# Tuning a minibinder against flavodoxin

The target is a flavodoxin from Eubacteriales.

Target sequence: MKILIVFYSLEGHTKFVADVIREELDCDLLQLKPEKEIPKTGIAKFFLGGKSAIFNEKPSLKNQIPNLNGYDTIFIGTPIWAGRYTPSINTFISENKIKEKNVAFFACHGGGGSKKCFDKLQDVLKDNTILGTIDFVDSEDETEKREKVKQWISSIKIFK

Starting binder sequence: QKSFISEEEYNEFKSEFKSFLREYQKVGEESIEEVAYDFLGDIVYYIGSKELAKRLIREVLEELQ

Here is the predicted structure of the unmutated complex.
Amino acid sequence: MKILIVFYSLEGHTKFVADVIREELDCDLLQLKPEKEIPKTGIAKFFLGGKSAIFNEKPSLKNQIPNLNGYDTIFIGTPIWAGRYTPSINTFISENKIKEKNVAFFACHGGGGSKKCFDKLQDVLKDNTILGTIDFVDSEDETEKREKVKQWISSIKIFK
Amino acid sequence: QKSFISEEEYNEFKSEFKSFLREYQKVGEESIEEVAYDFLGDIVYYIGSKELAKRLIREVLEELQ
Repeated sequence: MKILIVFYSLEGHTKFVADVIREELDCDLLQLKPEKEIPKTGIAKFFLGGKSAIFNEKPSLKNQIPNLNGYDTIFIGTPIWAGRYTPSINTFISENKIKEKNVAFFACHGGGGSKKCFDKLQDVLKDNTILGTIDFVDSEDETEKREKVKQWISSIKIFK
Repeated sequence: QKSFISEEEYNEFKSEFKSFLREYQKVGEESIEEVAYDFLGDIVYYIGSKELAKRLIREVLEELQ
């Protein structure tokens, strides 16, 4: 079984979860890096992030994307912006044909939006087997986040 | 860790949020009420209060009617 974790992280919350998953499963990481990043602070970050997600923007990525045929399982990790996955994730999904794979989703948010975000991810990746989803509130304690990841991974049959 | 403590910052946020929702309404498939509440978690992150975030959303939606 070959596992890739693909994720975007602006403020480090999604990266932390990705790193914890890697500790449990010994998988490869791909952190998406847009050519032009939004500001990390202020009201501009709020509206540029939310607007770009709602309008389904697809920024160019700096990354060299590996050949996905080598992976049978892909984790997709994203912050939730205005109830949606982020534009970098949108670019990745749109530019790479992902089908007939196992996929799992994880997301981080300030206080909501996971259902809509996961519904949209499940819809756009419906040609795959959806292993599960998990969300984290950014303010959750790191020890609690680690335990949640461990229990989530143990609940997925193909990892037993 | 609230980021909105002044009346000026609050009013600037409201003005920009209204402007965004007006633009969305022209081309969007979802109601501006649904879209405004999609931002609830983001607003809670900046304001630090779910009650205040909901109030701000209600004020914006009322002012757009």

All structures and effects on binding described here are computational predictions, not measurements.

## The two main binder helices

Step 1. Which direction does predicted affinity for the target move with V44->I?

Prediction: Upward. In the binder's second helix, V44 only grazes target G110, while isoleucine reaches lightly to both G110 and G111. Binder F20 also gains contact with target F47. Glycines leave their backbone exposed, and an extra carbon may fit against it a little better, though such light contacts are a thin explanation. This variant becomes the working design, the best so far and the basis for the next swap.

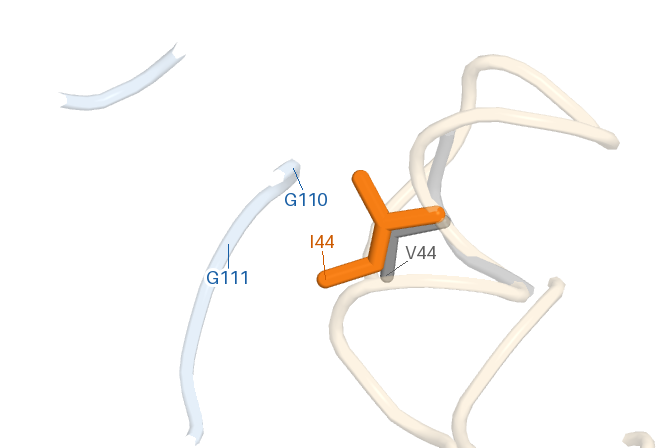
V44->I beside target G110 and G111, with the old side chain in gray, the new one in orange and target residues in blue. Here and below, any dashes link polar atoms that lie close in one sampled model; the text counts only contacts that most of the models share.

Step 2. Is predicted binding lower or higher after F20->A?

Prediction: Lower. From the first helix, F20 lies against target F47, K51 and I54. Alanine retains only F47, probably leaving a largely nonpolar patch uncovered. A new salt bridge from binder E23 to target K51 does not make up the loss, and F20 stays.

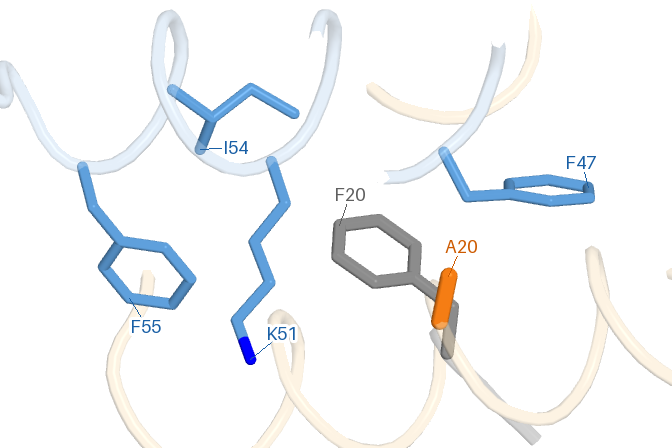
F20->A with target F47, K51, I54 and F55.

Step 3. If E16->N were the only difference from the working design, would predicted binding remain the same?

Prediction: Yes, essentially. Both side chains rest on target I43 and F47 from the first helix. These nonpolar partners offer nothing to pair with a charge, which may be why removing it matters little. The swap is not kept.

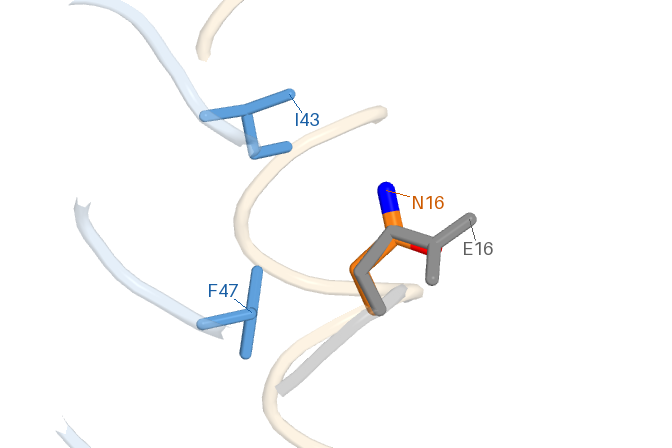
E16->N with target I43 and F47.

Step 4. Is the F39->Q variant predicted to be a stronger binder than the working design?

Prediction: No, far weaker. F39, in the second helix, nestles among target F46, G50, I54 and A82. With glutamine, the model cannot place the binder reliably, so there are no new contacts to compare. The small G50 and A82 plausibly make room for a ring between larger hydrophobic neighbors, a space that a polar amide would fill poorly. F39 stays.

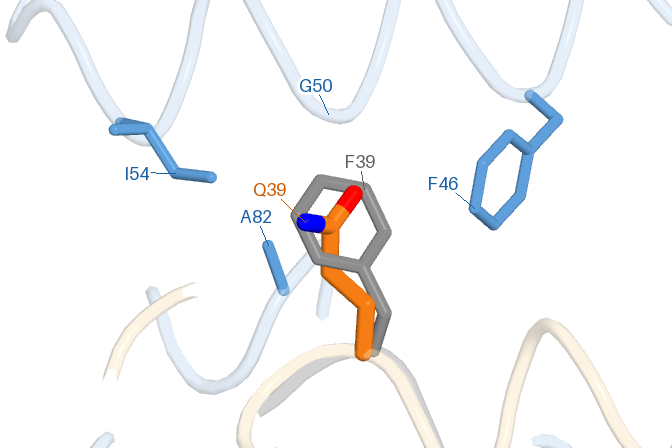
F39->Q with target F46, G50, I54 and A82.

## Facing the target's loops

Step 5. Which direction does predicted affinity move with D38->E + G41->P?

Prediction: Steeply downward. Both positions lie in the second helix. D38 forms salt bridges with target R84 and K116, touches A82, and makes a backbone hydrogen bond with G83. G41 just brushes target G110, G111 and G112. The variant has no dependable bound arrangement. Proline tends to disrupt a helix, and the longer glutamate could misplace the charge, but this pair cannot tell us which is responsible. Both swaps are dropped.

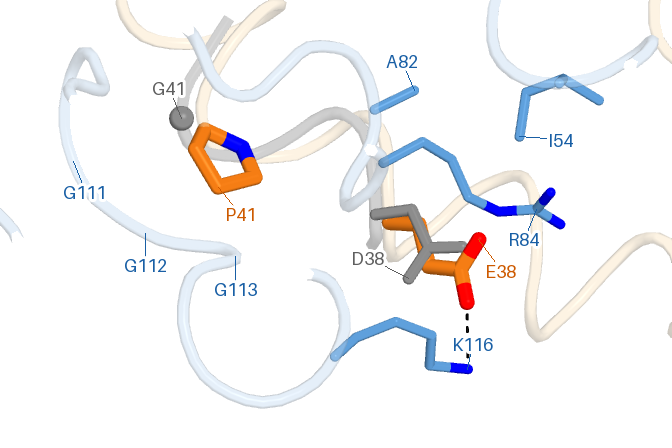
D38->E + G41->P with nearby target residues, including A82, R84, G111, G112 and K116.

Step 6. Is predicted binding lower or higher after G41->Q?

Prediction: Lower. Where glycine skims target G110 to G112, glutamine presses on G111. Contacts shift along the first helix too: binder F20 trades target F47 for F55, E16 leaves target I43, and V27 leaves target F55. Binder F13 gains target F47 and E30 gains a salt bridge to target K120, without rescuing the result. A side chain at 41 may crowd the loop and nudge the whole binder, so glycine is retained.

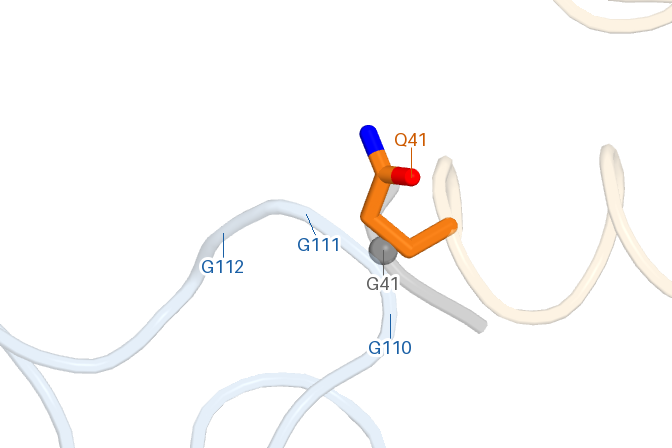
G41->Q with target G110, G111 and G112.

Step 7. If D38->W were the only difference from the working design, would predicted binding remain the same?

Prediction: No, it would fall sharply. Tryptophan preserves the contacts with target A82 and K116 and the backbone bond to G83, and it adds I54. However, it cannot form aspartate's salt bridges to R84 and K116. Binder E30 also loses its bridges to both, and E34 loses its bridge to K116. The bulky, neutral ring appears to dismantle a whole charge network, which extra packing does not replace. D38 stays.

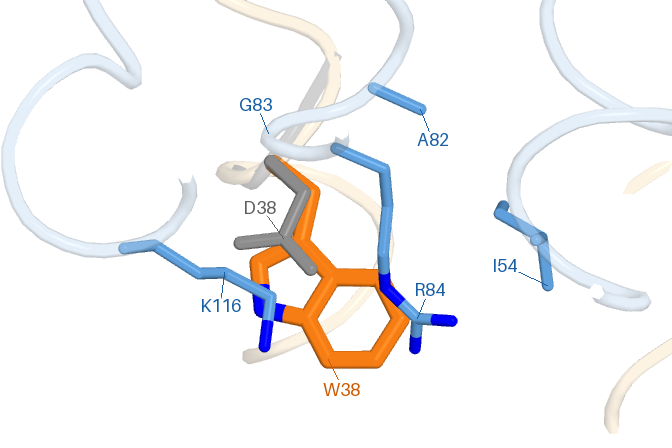
D38->W with target I54, A82, G83, R84 and K116.

## Around the rim

Step 8. Is the E8->K + K50->R variant predicted to be a stronger binder than the working design?

Prediction: Yes, stronger. Position 8, in the first helix, has no lasting target contact with either residue. K50, in the third helix, has none either, but arginine there hydrogen bonds to the backbone of target G111. Its long side chain and multiple donors suit an exposed loop backbone. That bond is a plausible cause, although the swaps are not separated and the charge reversal at 8 could contribute. Both join the working design.

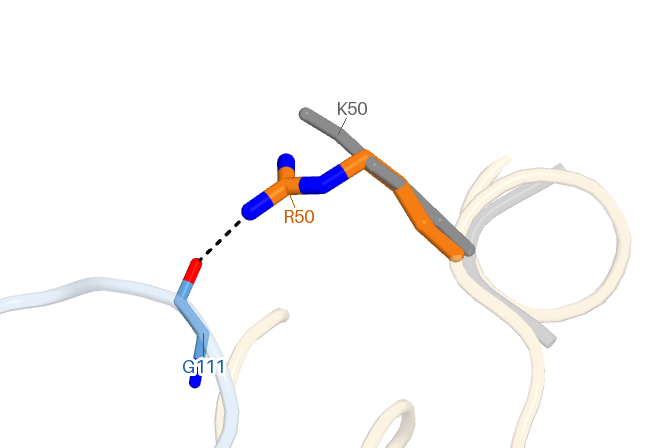
K50->R with target G111.

Step 9. Which direction does predicted affinity move with K2->E + Y45->D?

Prediction: Nowhere; it stays about level. Position 2, in the binder's opening loop, makes no persistent contact before or after. Y45, in the second helix, hydrogen bonds to target E11 and H13 and lies against E11, G110 and D138. Aspartate gives these up and puts a negative charge near D138. That looks unfavorable, so the contacts do not explain the outcome. Neither swap is kept.

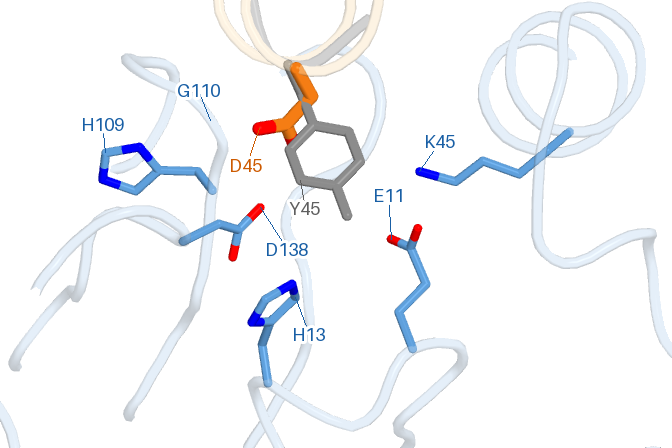
Y45->D with nearby target residues, including E11, H13, G110 and D138.

Step 10. Is predicted binding lower or higher after E12->S?

Prediction: Neither; it is essentially the same. E12, in the first helix, makes only glancing contact with target I43, and the shorter serine loses it. Such a marginal touch presumably contributes little. The working design is unchanged.

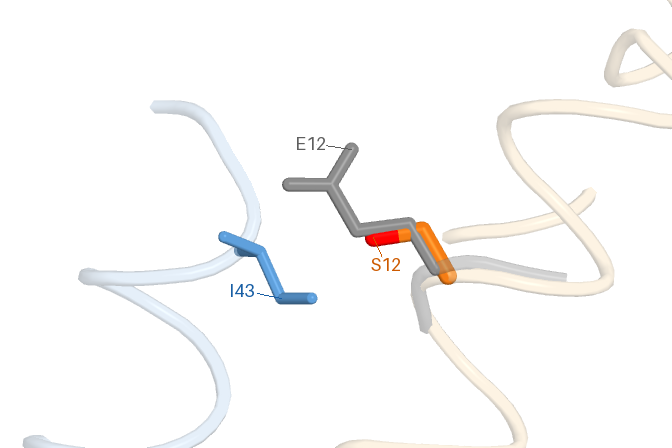
E12->S with target I43.

## The first helix and its flanking loops

Step 11. If F20->L were the only difference from the working design, would predicted binding remain the same?

Prediction: No, it would increase. Leucine keeps phenylalanine's partners, target F47, K51 and I54. Binder E23 gains a salt bridge to target K51 and contact with F55, and binder E30 gains a bridge to target K120. Meanwhile, binder E16 leaves target I43 and I44 leaves target G111. Leucine may cover the patch that alanine could not, while letting its neighbors settle better than the rigid ring does. L20 is carried forward.

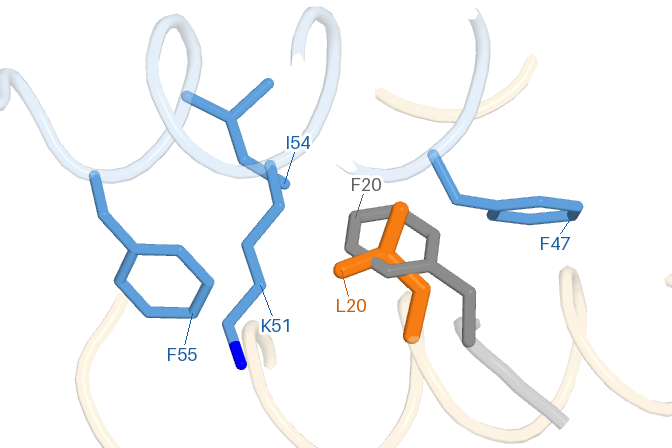
F20->L with target F47, K51, I54 and F55.

Step 12. Is the F13->L + Y24->W variant predicted to be a stronger binder than the working design?

Prediction: No, weaker. Both sites are in the first helix. F13 contacts target I43, F46 and F47, whereas leucine here reaches only I43. Tryptophan at 24 keeps tyrosine's partners, target I54 and F55. Binder E30 loses target K120 and V35 loses target I54, although E16 gains target I43 and I44 gains target G110. Reduced packing at 13 or added bulk at 24 could be responsible. Both swaps are discarded.

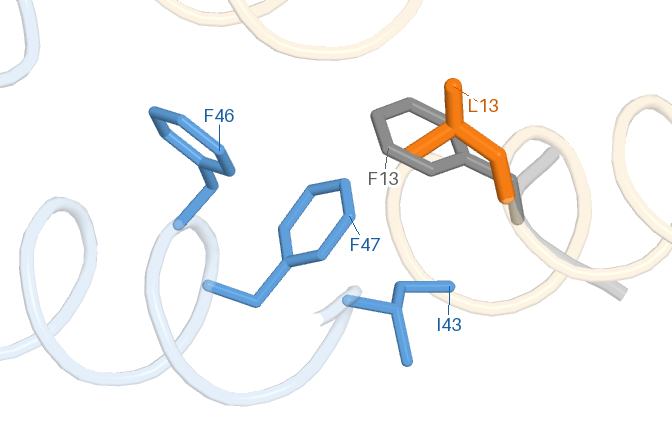
F13->L with target I43, F46 and F47.

Step 13. Which direction does predicted affinity move with L20->K?

Prediction: Downward. Lysine holds on to target F47 but loses K51 and I54. Binder Y24 shifts toward target K51 and hydrogen bonds to the backbone of F47, while both it and E23 leave target F55. The bridge from binder E30 to target K120 also goes. A positive side chain probably fits badly on a hydrophobic patch beside the target's own lysine. L20 stays.

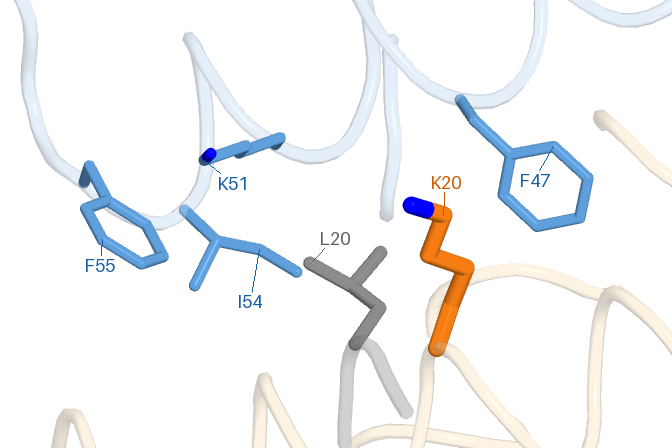
L20->K with target F47, K51, I54 and F55.

Step 14. Is predicted binding lower or higher after E16->A + V27->A?

Prediction: Neither; it is about the same. Alanine at 16 still touches target F47, as glutamate does. Further along the first helix, alanine at 27 gives up valine's contact with target F55. Together with step 3, this suggests that both side chains are peripheral. The swaps are not adopted.

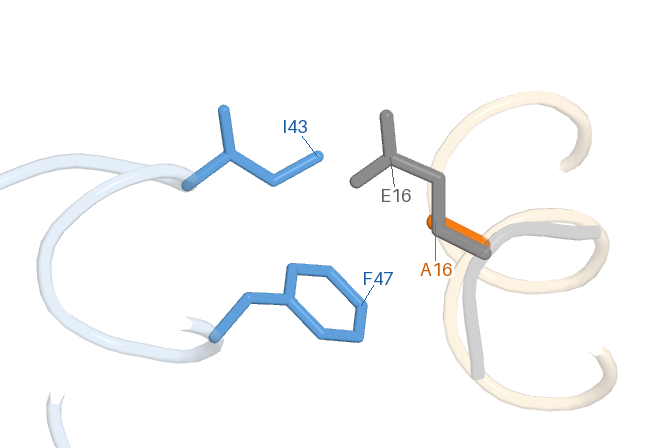
E16->A with target I43 and F47.

Step 15. If F4->K were the only difference from the working design, would predicted binding remain the same?

Prediction: Yes, roughly. Neither residue engages the target consistently from this spot in the opening loop, which likely explains why so large a chemical change has so little effect. F4 remains.

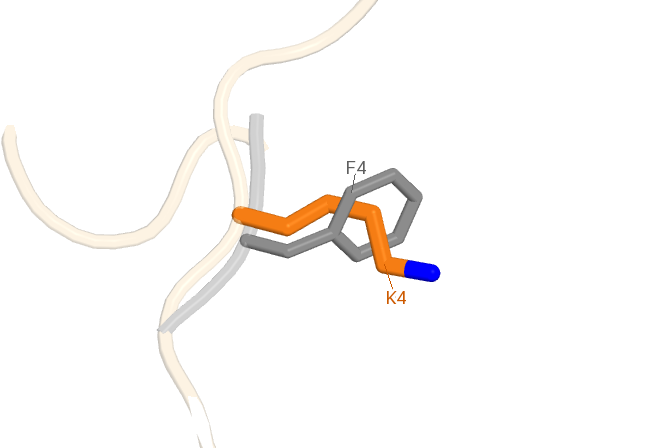
F4->K, with no target residue near enough to be drawn.

Step 16. Is the L20->A + E30->D variant predicted to be a stronger binder than the working design?

Prediction: No, weaker. Alanine at 20 again keeps only target F47, losing K51 and I54. E30, in the loop between the first two helices, pairs with target R84, K116 and K120; the shorter aspartate misses K120. Binder E34 also loses target K116 and V35 loses target I54, despite some new packing by binder Y24 and I44. Step 2 makes the alanine a likely contributor, but the effect of D30 alone is unknown. Neither swap is kept.

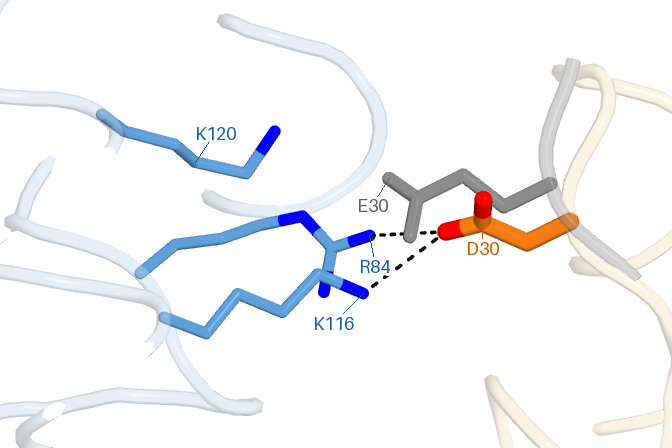
E30->D with target R84, K116 and K120.

Step 17. Which direction does predicted affinity move with E23->L?

Prediction: Nowhere to speak of. Leucine maintains this first-helix position's contact with target F55 but cannot form the salt bridge to K51. Either that bridge is worth little or nonpolar packing offsets its loss, so it is unlikely to explain step 11 by itself. E23 stays.

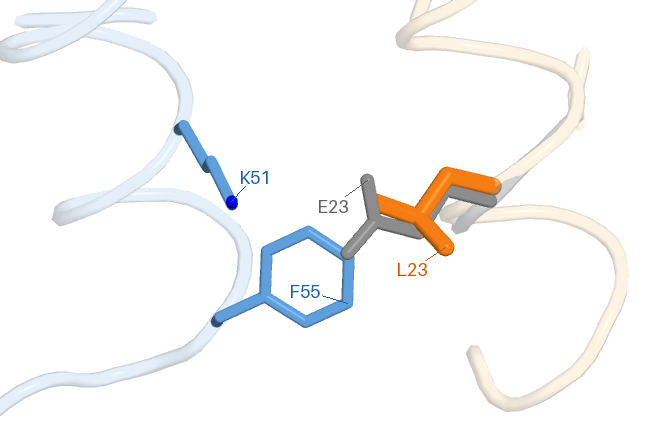
E23->L with target K51 and F55.

Step 18. Is predicted binding lower or higher after F13->L alone?

Prediction: Neither; it is essentially unchanged. Leucine contacts target I43 and F46 but not F47. Binder E16 and F17 also lose target F47, while E16 gains target I43 and I44 gains target G111. A smaller hydrophobic residue seems sufficient at 13, so the decline in step 12 points to Y24->W, alone or in combination with F13->L. The working design keeps F13.

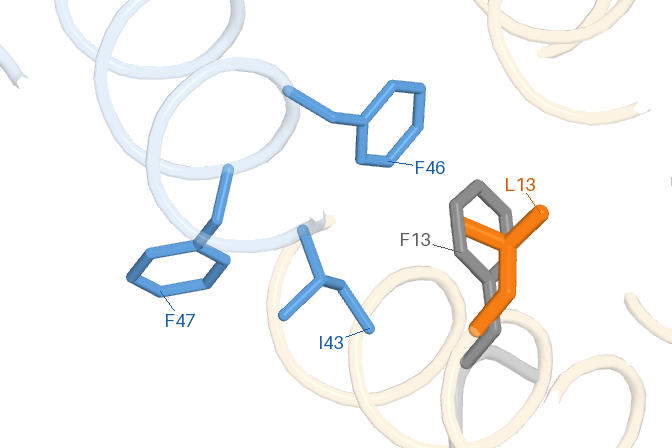
F13->L with target I43, F46 and F47.

## What this target wants from a binder

The best design is the one from step 11, carrying E8->K + F20->L + V44->I + K50->R. It is predicted to bind far better than the starting design, with a confidently modelled interface.

Final binder sequence: QKSFISEKEYNEFKSEFKSLLREYQKVGEESIEEVAYDFLGDIIYYIGSRELAKRLIREVLEELQ

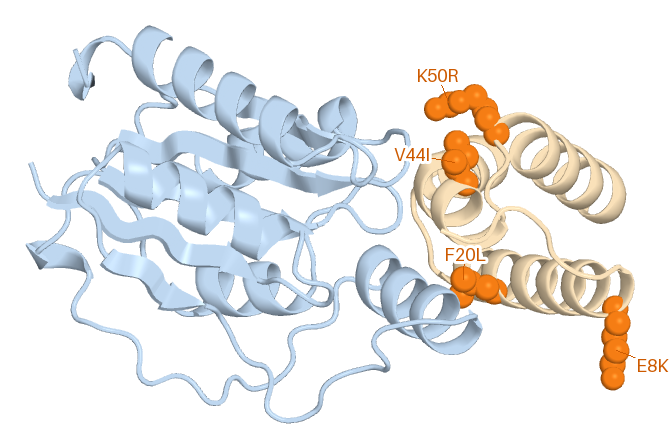
The whole final complex, with the target in pale blue, the binder in pale orange and the side chains that differ from the start as orange spheres.

The predictions favor hydrophobic coverage of target F46, F47, I54 and F55. Binder F39 appears to be an anchor, and position 20 does best with leucine, ahead of phenylalanine. Position 13 accepts either of those residues, while tyrosine is the safer choice at 24.

They also favor acidic side chains facing target R84, K116 and K120, with binder D38 supported by E30 and E34. Against the target's G110 to G112 loop, they prefer glycine at binder position 41 and isoleucine at 44. Arginine at 50 adds a hydrogen bond to that loop's backbone, though its benefit is seen only alongside K8.

Binder positions 4, 12, 16, 23 and 27 tolerate the swaps tried, as do 2 and 45 when changed together. The predictions argue against a polar replacement for F39, a tiny or positive residue at 20, a bulky neutral residue at 38, and crowding at 41.